Scientist: How does a nanobody grip a site where greasy side chains mix with charged ones, and a helix lies beside a strand? Our target is a DUF4911 domain-containing protein from Calditerrivibrio nitroreducens.

Target sequence: MTESSVKIKFIANRDQILYINSILDSYDGIGIMRTIDREKGYIAIYSTESQYEKVILLLKALKKEGIYIKDISVERSEDVDSW

Starting nanobody, numbered sequentially: QVQLVESGGGPVEAGGSLRLSCAASGRTDGFPIMAWFRQAPGKEREFLSVLQLRTGSPSIADSVKGRFTMSRDPAKITVYLQMNGLKPEDTAVYYCAADTQRSTLTKLSERLFDDWGQGTQVTVSS

In silico complex, binder last:
């Protein structure tokens, strides 16, 4: 049985994308960030059913710290790099 | 300020039915998702159901599937939990929760919800 992928989508400011990614990477193995549309700030983080809650909580914590994060959505991944 | 208010709890005999309501107030843009949880004494809070308010398609936990259904009032930010065939093990405090995230997942951890009601007691006697 393979563990399902979980895609987390959100909108961020272009100039904060690198910071968000550096924070995500410090939590070894919880997700991989892809910039889907840099101009619009469309971001996807690919995680798993066992790890995605950590990603959501991280994004909420960053938002409380003043990082622009908007329209968080969670869905089961279809193995496509799309928004 | 957002408030979630549950109602409809109370004592009920085994085999009976109850309909719980949760009304959201103080928010004009609504919540993308609302959910029901319950907590029996000495147990962890248990996920029961979640509904995306835009689409109206609920997910129900396996433990209560076939007995419990979740629905919404399309005219206002109110969700319902219809509970049929109640058993003594259904005795718990039932909580309504809401959040601004969207989700297509069928089960969500309580930690992912920022807004909670005060809870309503359901007591099922034999």
């Amino acid at each position: 049985m393979t563990e399902s992928s979980v895609k987390i989508k959100f909108i961020a400011n272009r100039d904060q994308i690198l910071y968000i990614n550096s924070i995500l990477d410090s939590y070894d193995g919880i997700g991989i960030m892809r910039t889907i549309d840099r101009e619009k700030g469309y971001i996807a983080i690919y995680s798993t059913e066992s790890q995605y809650e950590k990603v959501i909580l991280l994004l909420k914590a960053l938002k409380k710290e003043g990082i622009y994060i908007k329209d968080i959505s969670v869905e089961r991944s279809e193995d496509v790099d799309s928004w | 300020q957002v408030q979630l208010v549950e109602s409809g709890g109370g004592p009920v005999e085994a085999g009976g039915s109850l309909r719980l309501s949760c009304a959201a107030s103080g928010r004009t843009d609504g919540f993308p998702i609302m959910a029901w949880f319950r907590q029996a004494p000495g147990k962890e809070r248990e996920f029961l159901s979640v509904l995306q308010l835009r689409t109206g398609s609920p997910s129900i936990a396996d433990s209560v599937k076939g007995r419990f259904t979740m629905s919404r009032d399309p005219a206002k930010i109110t969700v319902y939990l219809q509970m049929n065939g109640l058993k003594p093990e259904d005795t718990a405090v039932y909580y309504c929760a809401a959040d601004t995230q969207r989700s297509t997942l069928t089960k969500l951890s309580e930690r992912l919800f920022d807004d909670w009601g005060q809870g309503t007691q359901v007591t099922v006697s034999s």

Colleague: Every structure and binding outcome here is a prediction, with no measurement behind it. The nanobody starts with its CDR3 loop against both helix and strand.

Scientist: The binder's Arg102 makes backbone hydrogen bonds with the target's Ile72 and Val74, and its Arg111 forms a salt bridge with Glu53. Is Arg102Gly with Arg111Asn predicted to bind better?

Colleague: No, far worse, with no reliable pose. Glycine may loosen the paired backbone, and asparagine cannot form a salt bridge, but their effects are inseparable here.

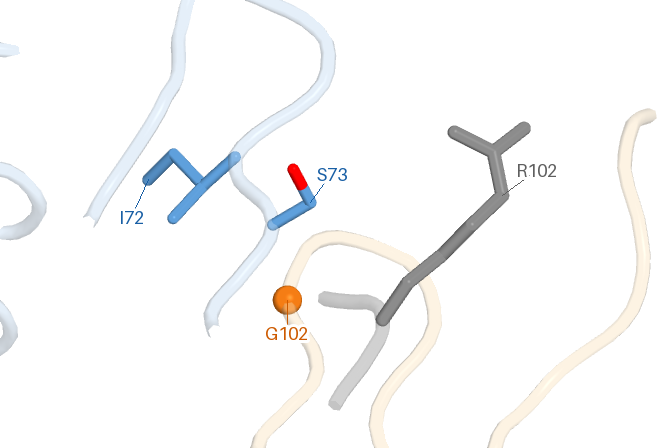
Arg102Gly overlaid on the earlier pose near Ile72 and Ser73, with old side chains gray, new ones orange and target residues blue. In every panel, a dashed line is a polar contact in that particular model; the discussion ignores those that don't recur across predictions.

Scientist: The binder's Asp99 pairs with the target's Lys60, while its Ser109 grazes Glu53. True or false: Asp99Ser with Ser109His changes predicted binding very little.

Colleague: False; it deteriorates sharply, leaving the pose uncertain. The lost charge or the added ring could be responsible.

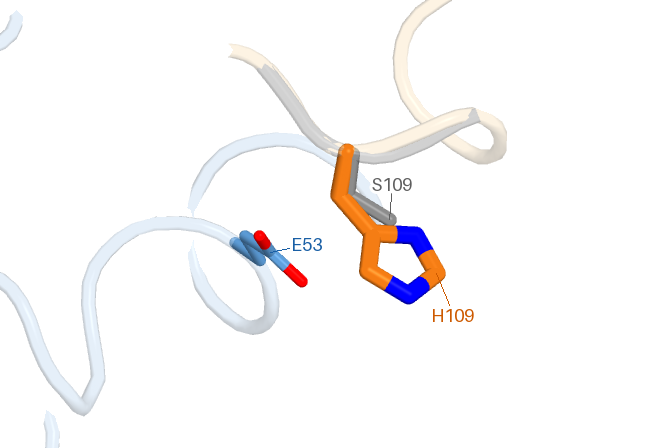
Ser109His overlaid on the earlier pose near Glu53.

Scientist: The binder's Thr104 hydrogen-bonds backbone to backbone with the target's Val74 and rests against Glu75. Does Thr104Lys gain or lose affinity?

Colleague: It loses much of its predicted affinity, and no convincing pose emerges. Threonine's branched side chain favors an extended backbone, which may support the strand pairing.

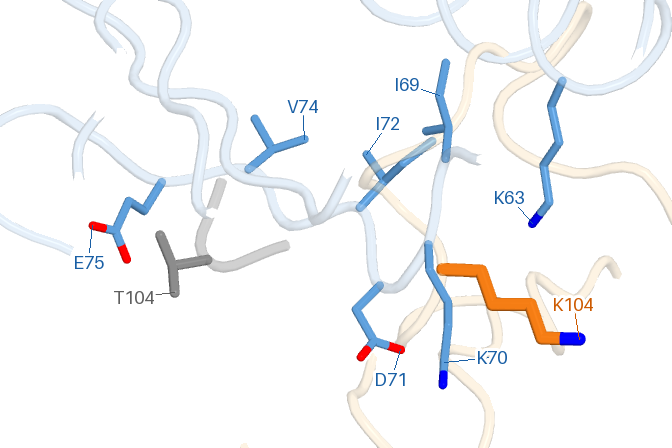
Thr104Lys overlaid on the earlier pose near Ile72, Val74 and Glu75.

Scientist: The binder's Leu105 lies against the target's Tyr52 and Val74. Would Leu105Glu make a poorer binder?

Colleague: Yes, a much poorer one in the prediction, without a dependable pose. A charge is probably costly against those nonpolar surfaces.

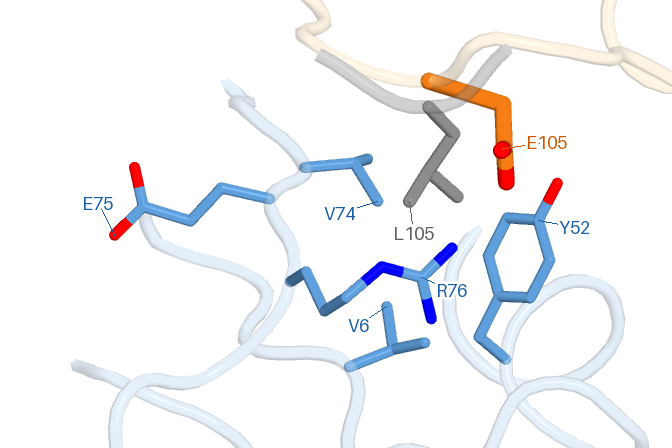
Leu105Glu overlaid on the earlier pose near Tyr52 and Val74.

Scientist: Would you keep or drop Ser109Asn, at the binder's light contact with the target's Glu53?

Colleague: Drop it; predicted binding suffers badly and the placement is uncertain. So slight a contact hardly explains this, though space may be tight or serine may shape the loop.

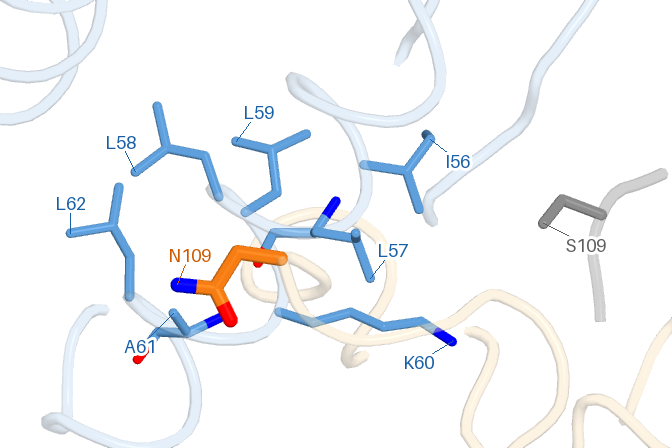
Ser109Asn overlaid on the earlier pose near Ile56, Leu57 and Lys60.

Scientist: The binder's Leu108 brushes the target's Tyr52, as Ser109 does Glu53. With Leu108Arg and Ser109His, is binding tightened or loosened?

Colleague: Greatly loosened, the prediction says, with no trustworthy pose. Both mutations add bulk beside the helix, and either could be responsible.

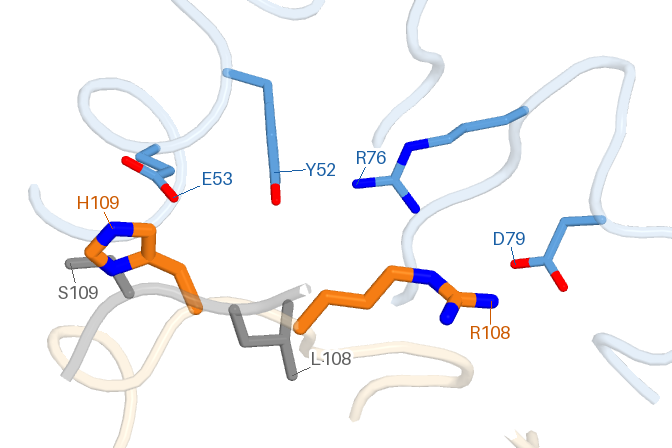
Leu108Arg and Ser109His with Tyr52, Glu53 and Arg76.

Scientist: The binder's Pro32, in CDR1, has no steady target contact. Is Pro32Lys predicted to bind better?

Colleague: Yes, and it becomes the working design. Lys32 makes no steady contact either, though Leu105 now meets the target's Glu75. Any benefit is presumably indirect, perhaps through loop shape.

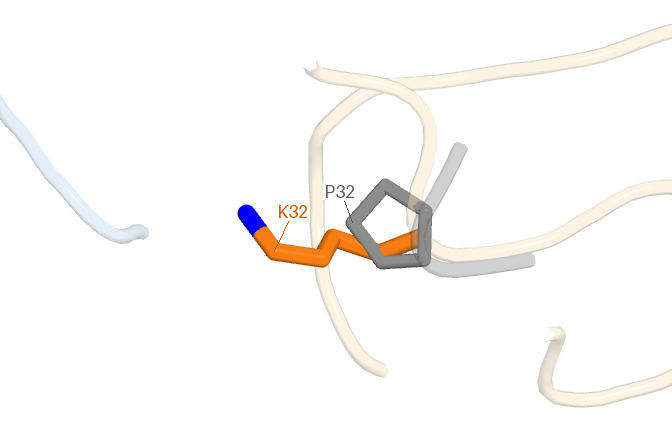
Pro32Lys, with no target residue close enough to draw.

Scientist: The binder's Phe113 only skims the target's Lys60. True or false: Phe113Tyr changes predicted binding very little.

Colleague: False; it falls far below the working design. Tyrosine still skims Lys60, and Leu108 now leans on Tyr52, so the contacts don't explain the loss.

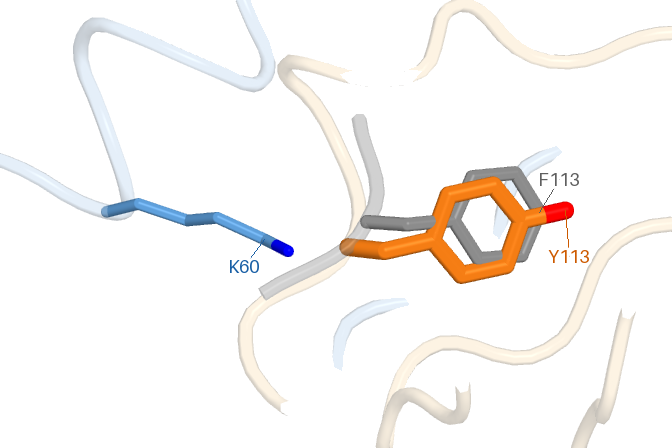
Phe113Tyr beside Lys60.

Scientist: Take Thr104Leu with Ser109Lys, changing the binder's backbone partner for Val74 and its light touch on Glu53. Is affinity gained or lost?

Colleague: A large loss is predicted, and the pose changes. Leu104 lies against the target's Tyr27, Lys54, Leu57 and Leu58, while Lys109 grazes Lys64. These contacts apparently cannot replace the original strand pairing.

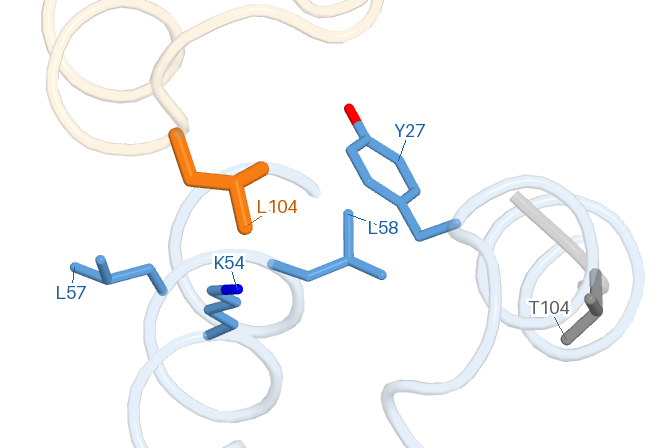
Thr104Leu near Tyr27, Lys54, Leu57 and Leu58, with the old binder overlaid on the new pose.

Scientist: The binder's Ser103 and Ser109 just reach the target's Val74 and Glu53, respectively. Suppose Ser103Tyr and Ser109Arg were present. Would binding be poorer?

Colleague: Yes, far poorer as modelled, with no credible pose. Either large side chain might crowd the interface.

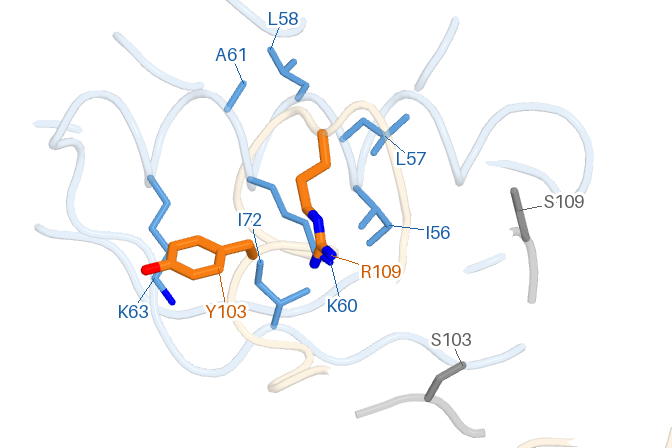
Ser103Tyr and Ser109Arg overlaid on the earlier pose near Ile56, Leu57, Lys60 and Ile72.

Scientist: The binder's Leu105 now contacts the target's Tyr52, Val74, Glu75 and Arg76, and Ser103 brushes Val74. Keep or drop Ser103Asp with Leu105Gln?

Colleague: Drop it; expected binding falls steeply and the pose is unresolved. Both mutations add polarity near Val74, a plausible cost, though neither is isolated.

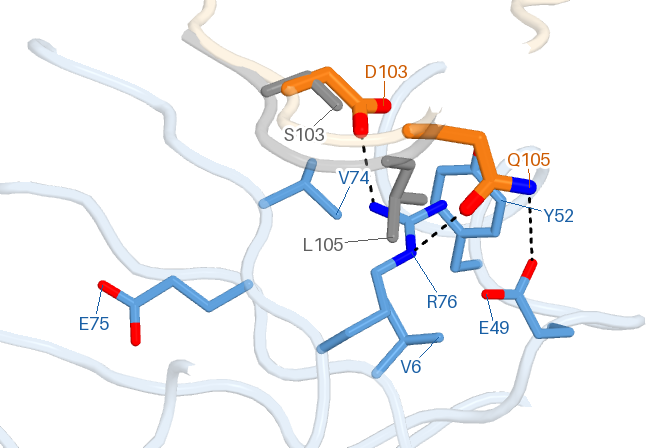
Ser103Asp and Leu105Gln with Tyr52, Val74, Glu75 and Arg76.

Scientist: With Leu105Asn alone, against those same target residues, is binding tightened or loosened?

Colleague: Much loosened in the model, with no reliable placement. Asparagine is neutral and near leucine's size, so nonpolar character seems to matter.

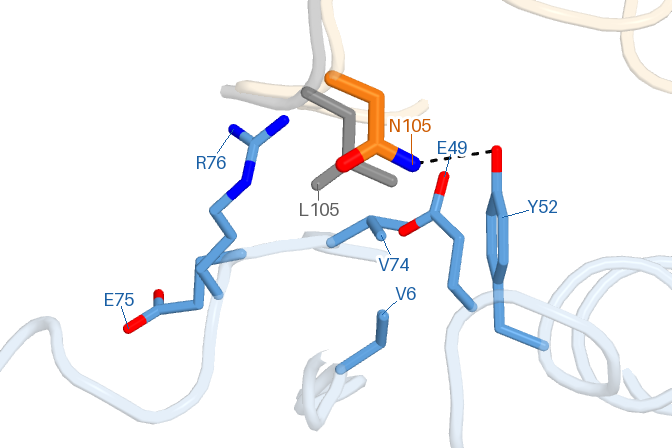
Leu105Asn with Tyr52, Val74, Glu75 and Arg76.

Scientist: Is Phe113Trp, at the binder's glancing contact with Lys60, predicted to bind better?

Colleague: No, far worse. Tryptophan touches Lys60 just as lightly, and Leu105 loses its Glu75 contact. Given the tyrosine result, I suspect phenylalanine supports the loop in a way larger rings cannot.

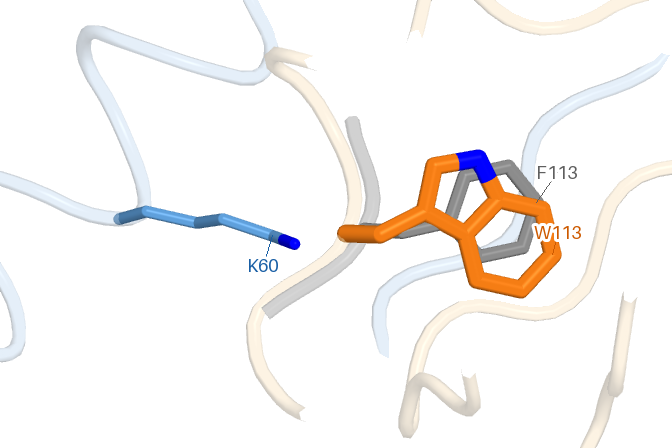
Phe113Trp beside Lys60.

Scientist: The binder's Gln101 rests on the target's Ile72. True or false: Gln101Ile changes predicted binding very little.

Colleague: False; it improves, and the mutation joins Pro32Lys in the working design. Isoleucine keeps Ile72 and also reaches Ile56 on the helix, probably burying more nonpolar surface.

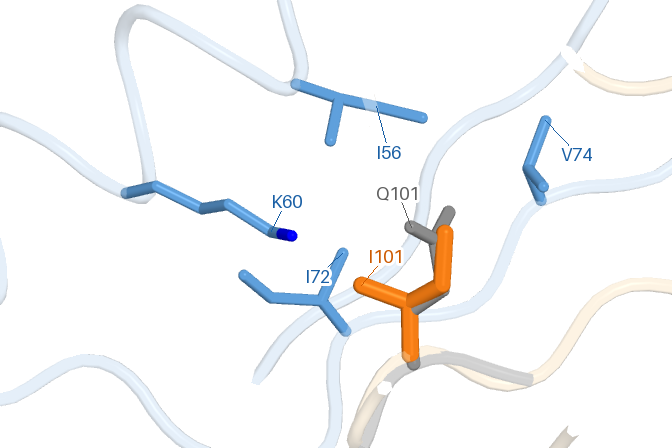
Gln101Ile with Ile56, Lys60, Ile72 and Val74.

Scientist: The binder's Arg102 pairs its backbone with the target's Ile72 and Val74 and touches Ser73, while Thr106 has no steady contact. Does Arg102Glu with Thr106Pro gain or lose affinity?

Colleague: It gains predicted affinity, so both enter the working design. Glu102 keeps those contacts, and Pro106 settles against the target's Arg76. Proline may also stiffen the loop, but neither mutation can take the credit alone.

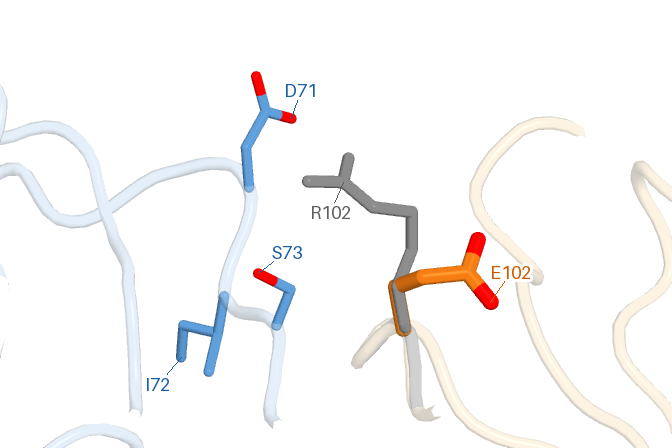
Arg102Glu with Asp71, Ile72 and Ser73.

Scientist: The binder's Asp99 and Asp114 both form salt bridges with the target's Lys60. Would Asp99Glu with Asp114Ile make a poorer binder?

Colleague: Yes, a far poorer one is predicted. Glu99 keeps its bridge, but Ile114 scarcely reaches the lysine. Losing that charge pair is a likely cost, though the longer Glu99 could contribute.

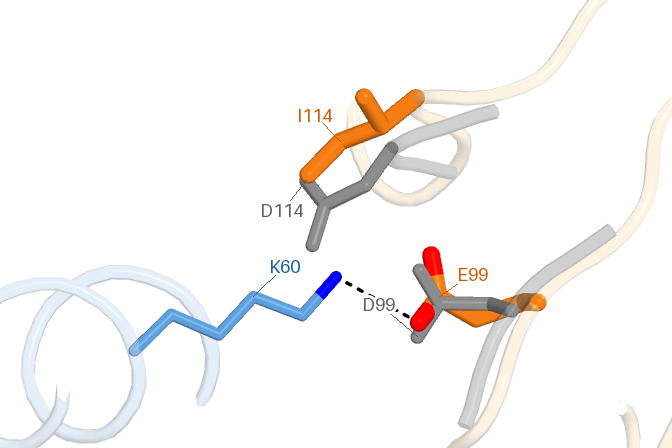
Asp99Glu and Asp114Ile around Lys60.

Scientist: In this working design, Leu105 still contacts the target's Tyr52, Val74, Glu75 and Arg76. Would you keep or drop Leu105Glu here?

Colleague: Drop it; computed binding suffers heavily. Glutamate forms a salt bridge with Arg76, but loses Val74 and Glu75 and sits near the target's like-charged Glu49. The binder's Leu112 also leaves Tyr52. Even with Arg111 bridging to Glu53 again, charge pairs apparently cannot repay the lost packing.

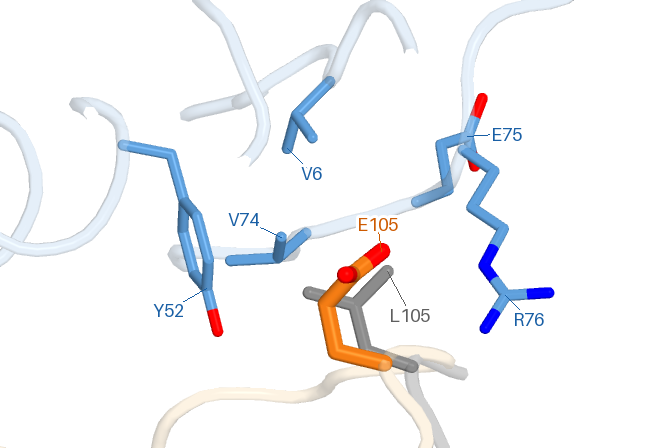
Leu105Glu with Tyr52, Val74, Glu75 and Arg76.

Scientist: The binder's Ile101 spans the target's Ile56 and Ile72, and Leu108 lies on Tyr52. With Ile101Phe and Leu108Tyr, is binding tightened or loosened?

Colleague: Considerably loosened, by prediction, despite new contacts elsewhere. Phe101 keeps Ile72 but loses Ile56, while Tyr108 stays on Tyr52. A flat ring may fit worse than a branched chain, though either mutation could be responsible.

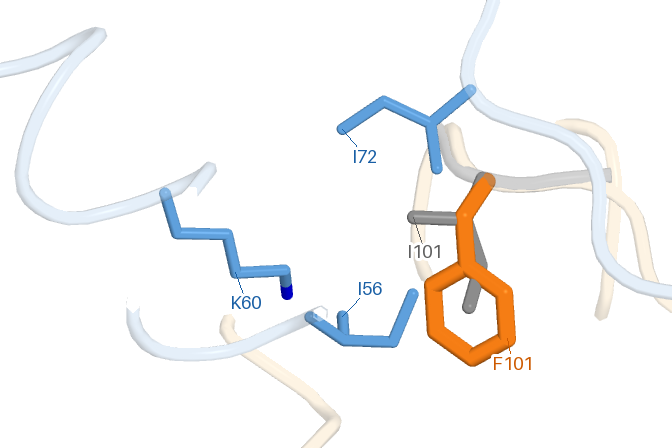
Ile101Phe with Ile56, Lys60 and Ile72.

Scientist: The binder's Leu112 covers the target's Tyr52, Glu53, Ile56 and Leu57, and its backbone hydrogen-bonds to Lys60. Is Leu112Gln predicted to bind better?

Colleague: No, far worse. Only the hydrogen bond survives there, and Glu102 loses its contacts with Ile72 and Ser73. Leucine probably anchors the loop on the helix's nonpolar face.

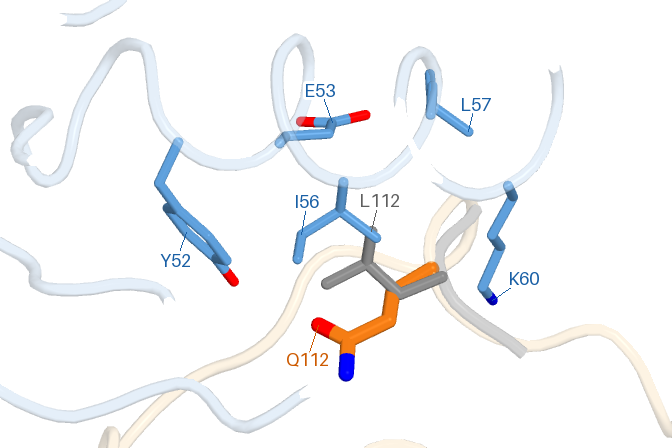
Leu112Gln with Tyr52, Glu53, Ile56, Leu57 and Lys60.

Scientist: Which design is best overall?

Colleague: The one carrying Pro32Lys, Gln101Ile, Arg102Glu and Thr106Pro. It is predicted to bind far better than the start, with a confidently modelled interface.

Final sequence: QVQLVESGGGPVEAGGSLRLSCAASGRTDGFKIMAWFRQAPGKEREFLSVLQLRTGSPSIADSVKGRFTMSRDPAKITVYLQMNGLKPEDTAVYYCAADTIESTLPKLSERLFDDWGQGTQVTVSS

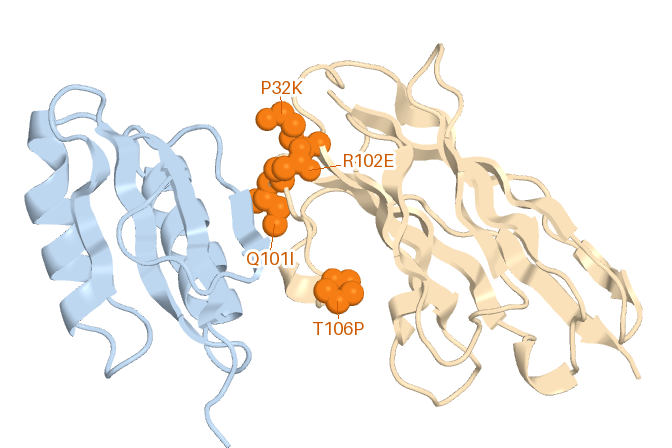
The final complex, target pale blue and binder pale orange, with side chains that differ from the start as orange spheres.

Scientist: So what does this target want from a binder?

Colleague: The predictions favor a CDR3 that pairs with the strand and lays branched, nonpolar side chains against the helix. Binder positions 102 and 104 supply backbone hydrogen bonds to the target's Ile72 and Val74, with threonine preferred at 104. Ile101 spans Ile56 and Ile72, Leu105 covers Tyr52 and Val74, and Leu112 sits on Tyr52, Ile56 and Leu57. Around them, Asp99 and Asp114 pair with the target's Lys60, and Leu108 touches Tyr52. Glu102 and Pro106 are favored together, and Lys32 seems to help indirectly.

They disfavor polar replacements at 105 and 112 and larger rings at 113. Every variant enlarging Ser109 or removing an acid beside Lys60 also fares badly, though most carry a second mutation.